Design review of a minibinder against a TubC docking domain-containing protein

The target is a TubC N-terminal docking domain-containing protein from Nitrosospira multiformis, and the sequence used here may be a single domain of it. Its binding site combines an open strand edge, a hydrophobic surface formed by strands and a helix, and some flanking charged residues.

Target sequence: MGAPDLILQLRQAGYSISADDNYLDISPADNLSPDLLQQLKQHKPEILAALRLEQQREARREKVLAMLAADPDMKRATYVDTDSDPENAILAIAIRHAATFEMQVPRANFDPWQLLALIDKTGVDDVH

Starting binder, 88 residues: SKKEVIKVVESIVDILNDKFEKLKDLSPEERKKAVKKIVKEIRKIVKIVAKKLGNKKLEKKLNEILDVIEEFAGHPIKLVFIRLDKDN

Modelled complex:
Amino acid sequence: MGAPDLILQLRQAGYSISADDNYLDISPADNLSPDLLQQLKQHKPEILAALRLEQQREARREKVLAMLAADPDMKRATYVDTDSDPENAILAIAIRHAATFEMQVPRANFDPWQLLALIDKTGVDDVH
Amino acid sequence: SKKEVIKVVESIVDILNDKFEKLKDLSPEERKKAVKKIVKEIRKIVKIVAKKLGNKKLEKKLNEILDVIEEFAGHPIKLVFIRLDKDN
């Protein structure tokens, strides 16, 4: 069972789980089954990594949603994260009234000037 | 239902990423052409699935995501995380 599945299992069982520095913060901590507790201990590094990724995704989502909130005429917001992933640039995108999502572009194929031009074009209000 | 919508989105993401992996060595212009063809086929699947679920808003939201994918198709992309907005 992988770390994302274990996190989901805990949350479906009514637990909240988050990363606090290098510690797992689970609430409520009582009534964890011995099998579940052993799985948490065995997979702690993977679970921390998954929780940190989740936190980073939510932070990027909050940024693009804030861009939409600041400009009601904006149909789409894009935020480019070149710091969080050593292998990829991450594009967080919010489309007003539709979705938020992320795309990864390998750094080897990432041309920031071409991408900036695309962001500039699509981050403007309505279609011309 | 909400669970069915999530499964559809996850399936489309998996299909798109599998197809995009095969395009990693193409030039930007070749990649744009290939992605346009892939997206055209995915739009057909989206229309069928949305009709079966009775969810026209799902079709609209997914097509708007597909429009963005086409605009960025000159770059090799991998879809990671999609969260659809509520209907209201």

Every structure and outcome here is a computed view of the interface, and none is a laboratory measurement.

In the starting design, the binder's third helix lies across the hydrophobic surface, with its F72 among target L91, M103, L115 and L118. The binder then turns and runs along the strand edge, where its K78, V80, R83 and D85 form backbone hydrogen bonds with target Q104, E102, T100 and A98, respectively. All edits are to the binder, and each round is built on and compared with the running best, initially the starting design.

Round 1 makes L84→Y, at a loop leucine that only grazes target A98 and A99. With this edit, the complex is predicted to be less stable, so it is dropped. The tyrosine rests against target A99. The larger ring may be awkward beside the backbone pairing, though the contacts show no clear cause.

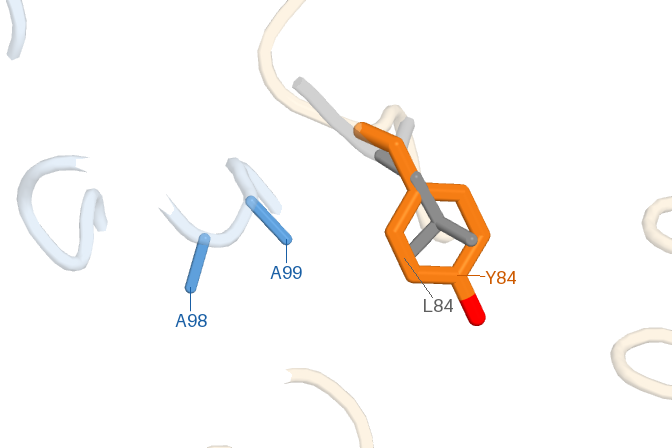
L84→Y beside target A98 and A99, with the old side chain gray, the new one orange and target residues blue. Dashes in these pictures mark polar contacts in a single prediction; the text counts only contacts that most of the models share.

Round 2 combines L79→D with L84→Y. Binder L79, in the strand, lies against target M103, while L84 grazes target A98 and A99. Predicted binding weakens, and neither edit is kept. The aspartate contacts target Q104 instead, the tyrosine has no lasting partner, and binder V80 loses its backbone bond to target E102. A charge probably suits this hydrophobic spot poorly, but L84→Y is unfavorable alone, so the aspartate's share is uncertain.

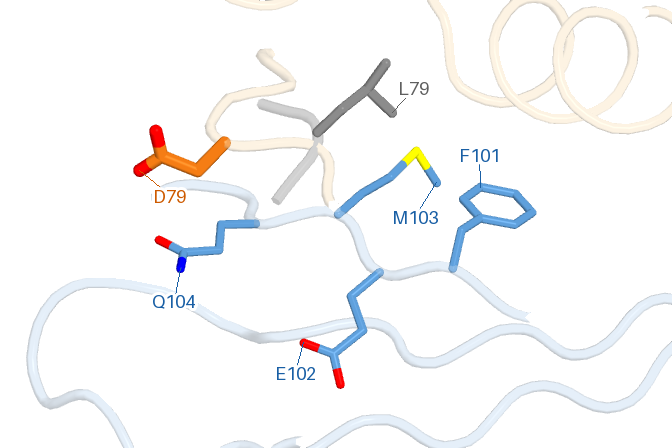
L79→D with target F101, E102, M103 and Q104.

Round 3 pairs E71→R with R83→Q. In the third helix, E71 forms a salt bridge with target R76, while loop residue R83 forms one with target E58 and lies against target R61. As far as modelled binding goes, the pair is neutral and is set aside. Both bridges disappear. The new arginine sits near target R76 and bonds to the backbone of target L118, and the glutamine keeps the backbone bond to target T100. The added bond and reduced repulsion from target R61 may offset the losses.

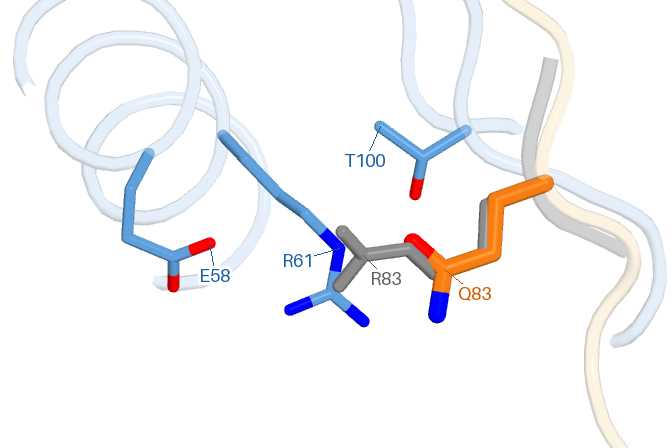
R83→Q with target E58, R61 and T100.

Round 4 tries I65→Y and I82→T. Helix residue I65 touches target A99 and F101, and loop residue I82 meets the same phenylalanine. Predicted binding stays put, as does the running best. Both replacements still touch target F101, although the tyrosine gives up target A99. Covering that ring may matter more than exactly which side chains cover it.

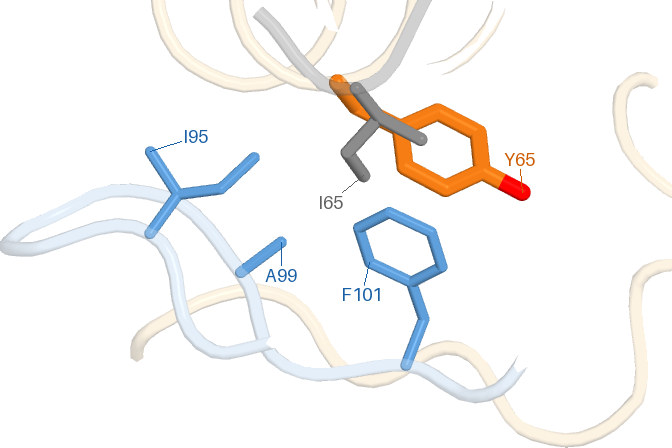
I65→Y with target I95, A99 and F101.

Round 5 makes I82→F and D85→N. The isoleucine touches target F101, and the loop aspartate lies against target H97 and A98, hydrogen bonding to their backbone. Computed affinity stays where it was, and the pair is not retained. The phenylalanine still meets target F101. The asparagine loses the side-chain hydrogen bonds but keeps its backbone pairing with target A98, which may be the more important link.

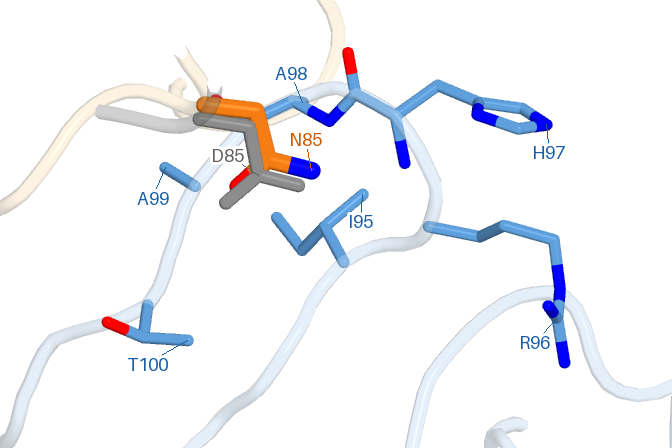
D85→N beside the target stretch from I95 to T100.

Round 6 tests P76→A in the loop after the third helix, where the proline touches target N109. The complex is expected to be about as stable as before, and proline stays. Alanine reaches both target P106 and N109, which suggests that the turn can sit here without proline's rigid ring.

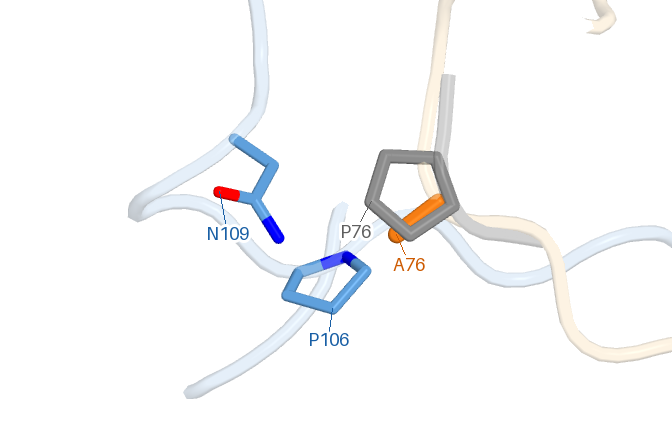
P76→A with target P106 and N109.

Round 7 makes P76→W, replacing the same proline next to target N109. Modelled binding holds steady, leaving the running best unchanged. Tryptophan contacts target P106 and lets go of N109. Since small and large side chains fare alike, this position probably lies at an open rim with no pocket to fill.

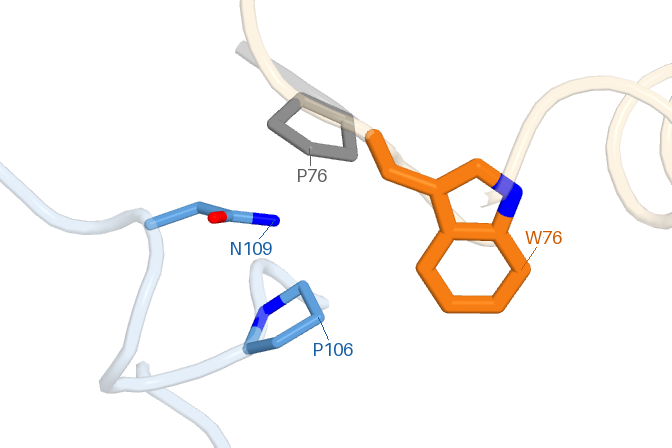
P76→W with target P106 and N109.

Round 8 combines K78→N with D85→N. Strand residue K78 pairs through its backbone with target Q104, and D85 engages target H97 and A98. For predicted binding the combination is neutral, and it is not carried forward. Both backbone pairings survive, while binder N85 loses the aspartate's side-chain bonds and adds contact with target A99. These positions seem to work mainly through the main chain.

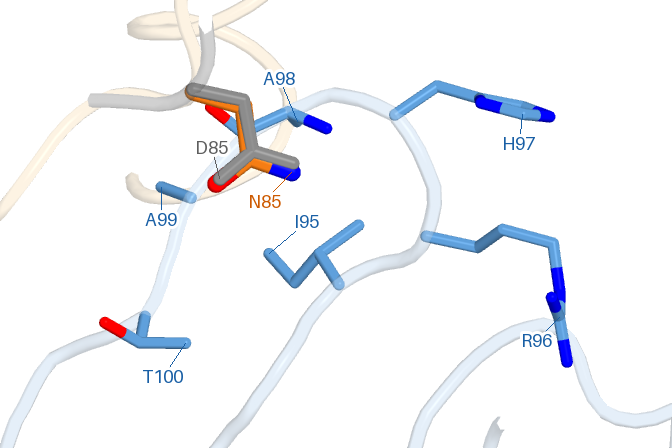
D85→N with target H97, A98, A99 and their neighbors.

Round 9 tries K61→N, at a third-helix lysine that leans on target A98. Computed binding stays about level, so lysine remains. Asparagine keeps that contact and adds a hydrogen bond to the alanine's backbone. Such a bond may gain little if it merely replaces one to water.

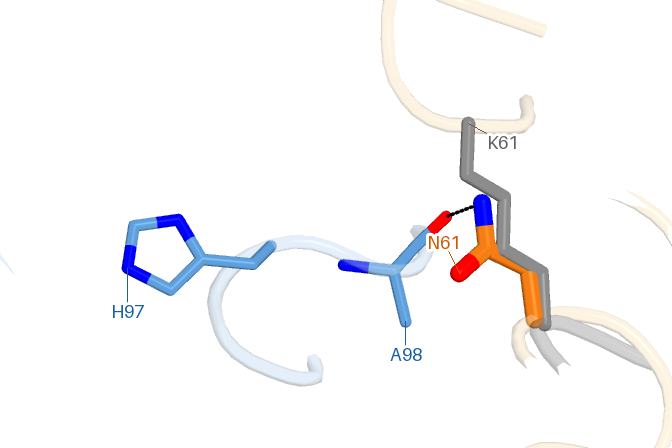
K61→N with target H97 and A98.

Round 10 makes K78→P and D85→E, at the lysine paired with target Q104 and the aspartate bonded to target H97 and A98. Predicted affinity falls, and both edits are discarded. Backbone bonds persist at both positions, but the glutamate loses the side-chain bonds and the contact with target H97, and binder H75 leaves target V105. Proline may strain the strand, or the longer acid may fit the target loop poorly. The two effects cannot be separated here.

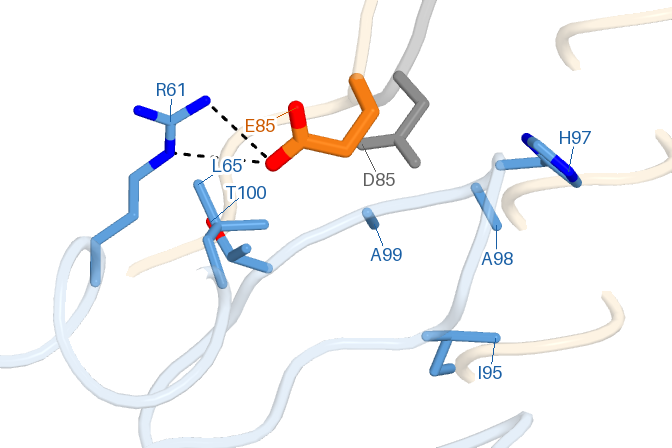
D85→E with target R61, H97, A98 and nearby residues.

Round 11 tests R83→Y, replacing the arginine that bridges to target E58, lies against target R61 and pairs with target T100. The modelled complex is about as stable as before, and arginine is retained. Tyrosine preserves only the backbone bond. As with glutamine, losing an attraction and a repulsion together may roughly cancel.

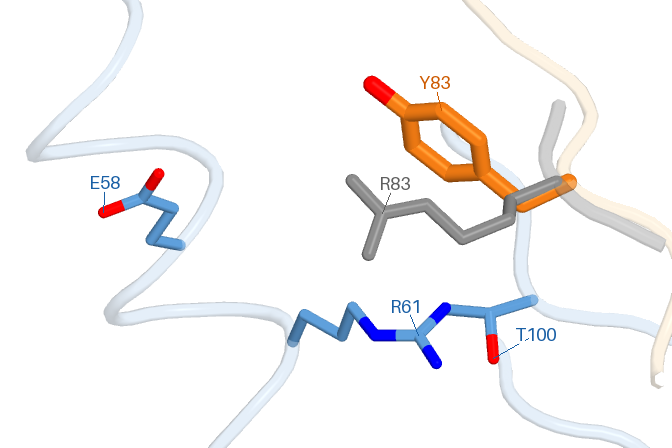
R83→Y with target E58, R61 and T100.

Round 12 makes K61→L at the helix lysine touching target A98. With this edit, binding is predicted to weaken, so it is dropped. Leucine still touches that alanine, while binder I65 loses target A99 and binder H75 and L79 gain contacts with target D111 and F101, respectively. These mixed shifts do not explain the result. Because asparagine is tolerated, the position may prefer a polar side chain.

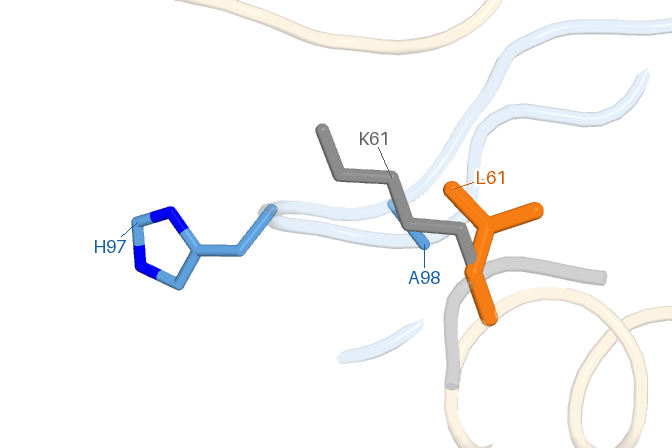
K61→L with target H97 and A98.

Round 13 tries I77→M, at a loop residue that only brushes target M103, Q104 and V105. The edit is neutral for computed binding and is left out. Methionine settles against target M103, but ordering its flexible side chain may cost about as much as the contact returns.

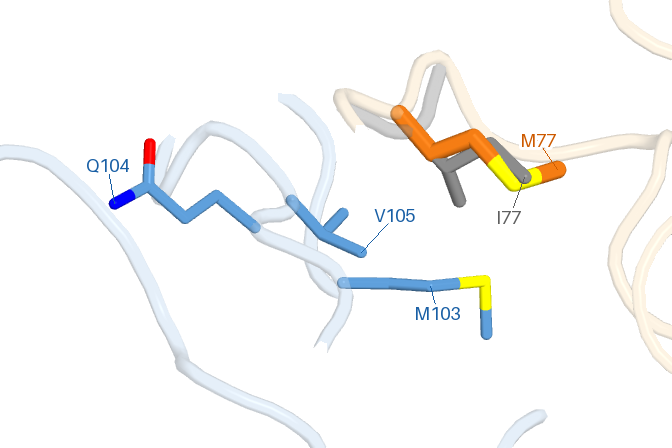
I77→M with target M103, Q104 and V105.

Round 14 makes E71→Q at the helix glutamate that bridges to target R76. Expected binding stays put, and glutamate remains. Glutamine hydrogen bonds to the same arginine. Together with round 3, this suggests that a negative charge here contributes little.

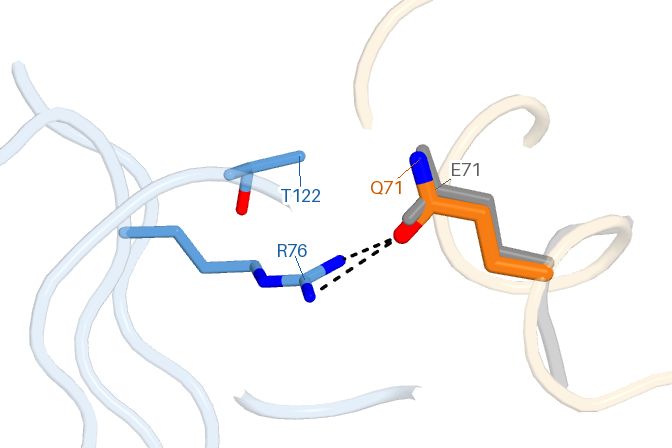
E71→Q with target R76 and T122.

Round 15 tests V8→I in the first helix, where valine has no lasting contact with the target. Predicted affinity stays where it was, and the edit is not adopted. Isoleucine is equally out of reach, so this small change probably leaves the interface undisturbed.

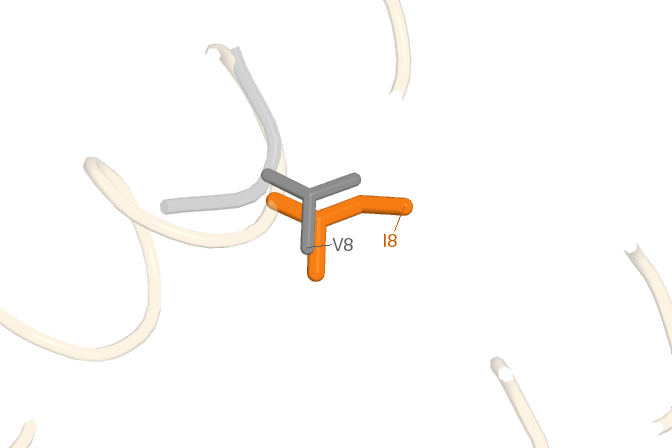
V8→I, with no target residue near enough to be drawn.

Round 16 makes E64→I, at a third-helix glutamate resting on target I95. The complex is computed to be about as stable as before, and the running best stands. Isoleucine keeps the same partner, and binder V80 picks up target M103. The glutamate's methylene groups may already supply the nonpolar contact that this spot can use.

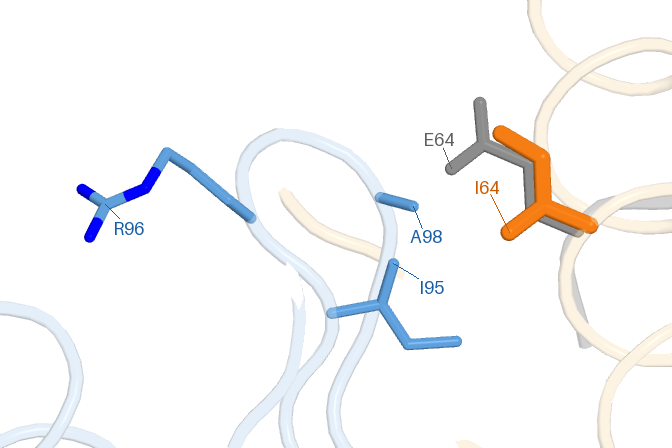
E64→I with target I95, R96 and A98.

Round 17 tries K60→W, at a third-helix lysine with no persistent target contact. Predicted binding improves, and this design becomes the running best. The tryptophan lies against target H97 and A98. Binder E64 also gains target A98 and binder L79 gains target F101, although binder F81 loses its backbone bond to target E102. The broad indole ring probably helps by covering a part of the target loop that lysine leaves open.

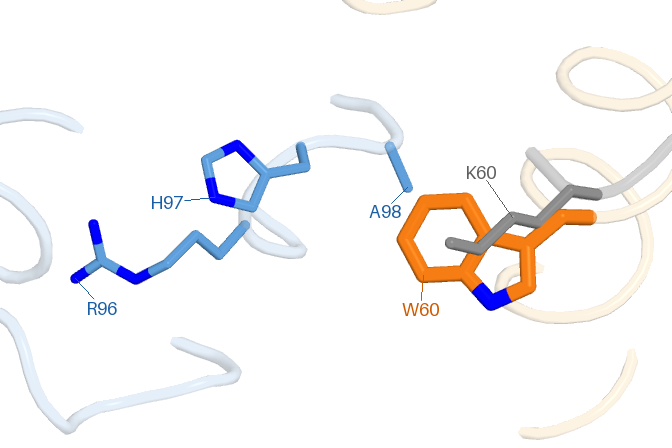
K60→W with target R96, H97 and A98.

Round 18 adds H75→L and V80→K to the design carrying W60. Loop residue H75 touches target V105, while strand residue V80 pairs with target E102 and touches both it and target Q104. For modelled binding the pair is beneficial, and both edits enter the running best. Leucine keeps the contact with target V105, lysine keeps the backbone bond and the contact with target Q104, and binder V68 gains target I95. Leucine may better match its nonpolar neighbor, and lysine may favor the nearby acid, though no salt bridge appears. Neither edit can be credited alone.

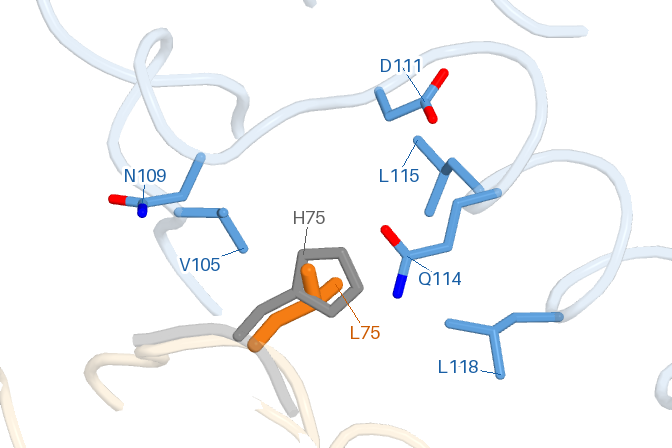
H75→L with target V105, L115, L118 and nearby residues.

Round 19 makes E71→R and L79→M. The glutamate bridges to target R76, and the leucine now touches target F101 and M103. Predicted binding stays put, so neither edit is kept. Methionine holds both hydrophobic contacts. The arginine sits near target R76 and against target K121, both positive, while binder E64 gains a salt bridge to target K75 that may offset the repulsion.

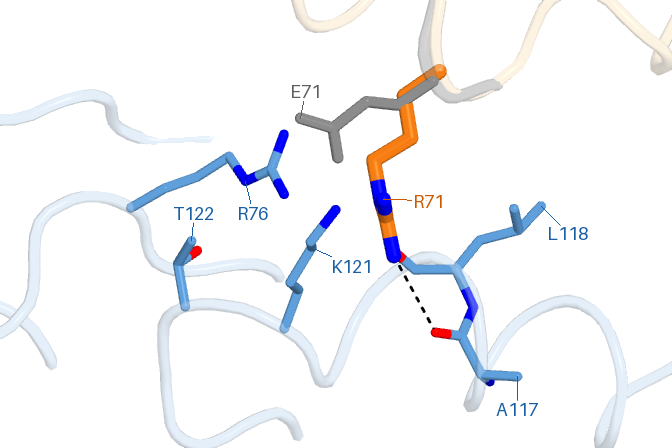
E71→R with target R76, L118, K121 and their neighbors.

The best design overall is the one from round 18, carrying K60→W, H75→L and V80→K. It is predicted to bind far better than the starting design, and its interface is modelled with confidence.

Final binder: SKKEVIKVVESIVDILNDKFEKLKDLSPEERKKAVKKIVKEIRKIVKIVAKKLGNKKLEWKLNEILDVIEEFAGLPIKLKFIRLDKDN

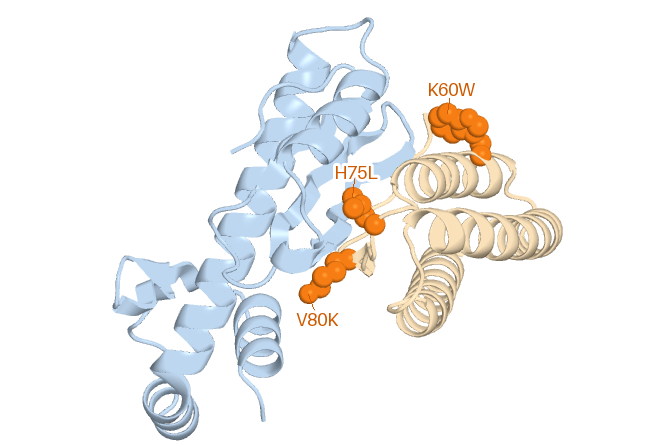
The whole final complex, with the target pale blue, the binder pale orange and side chains that differ from the start as orange spheres.

The predictions favor a binder that pairs with the target's strand edge and covers the hydrophobic surface beside it. Binder positions 78, 80, 83 and 85 carry the backbone pairing and accept some variety in side chain, with a short aspartate or asparagine tolerated at 85. Binder I65, V68, L79 and I82 gather around target F101, and binder F72 sits among target L91, M103, L115 and L118. The case for nonpolar residues at binder 68 and 72 rests on contacts alone, since neither is edited. The predicted gains come from tryptophan at 60, against target H97 and A98, and from leucine at 75 together with lysine at 80.

The predictions also favor keeping binder position 61 polar and 79 hydrophobic, while 64, 71, 76 and 83 tolerate quite different side chains and the salt bridges at 71 and 83 appear dispensable. They argue against tyrosine at 84 and leucine at 61. Aspartate at 79, proline at 78 and glutamate at 85 are also best avoided, with less certainty because each is tried only alongside another edit.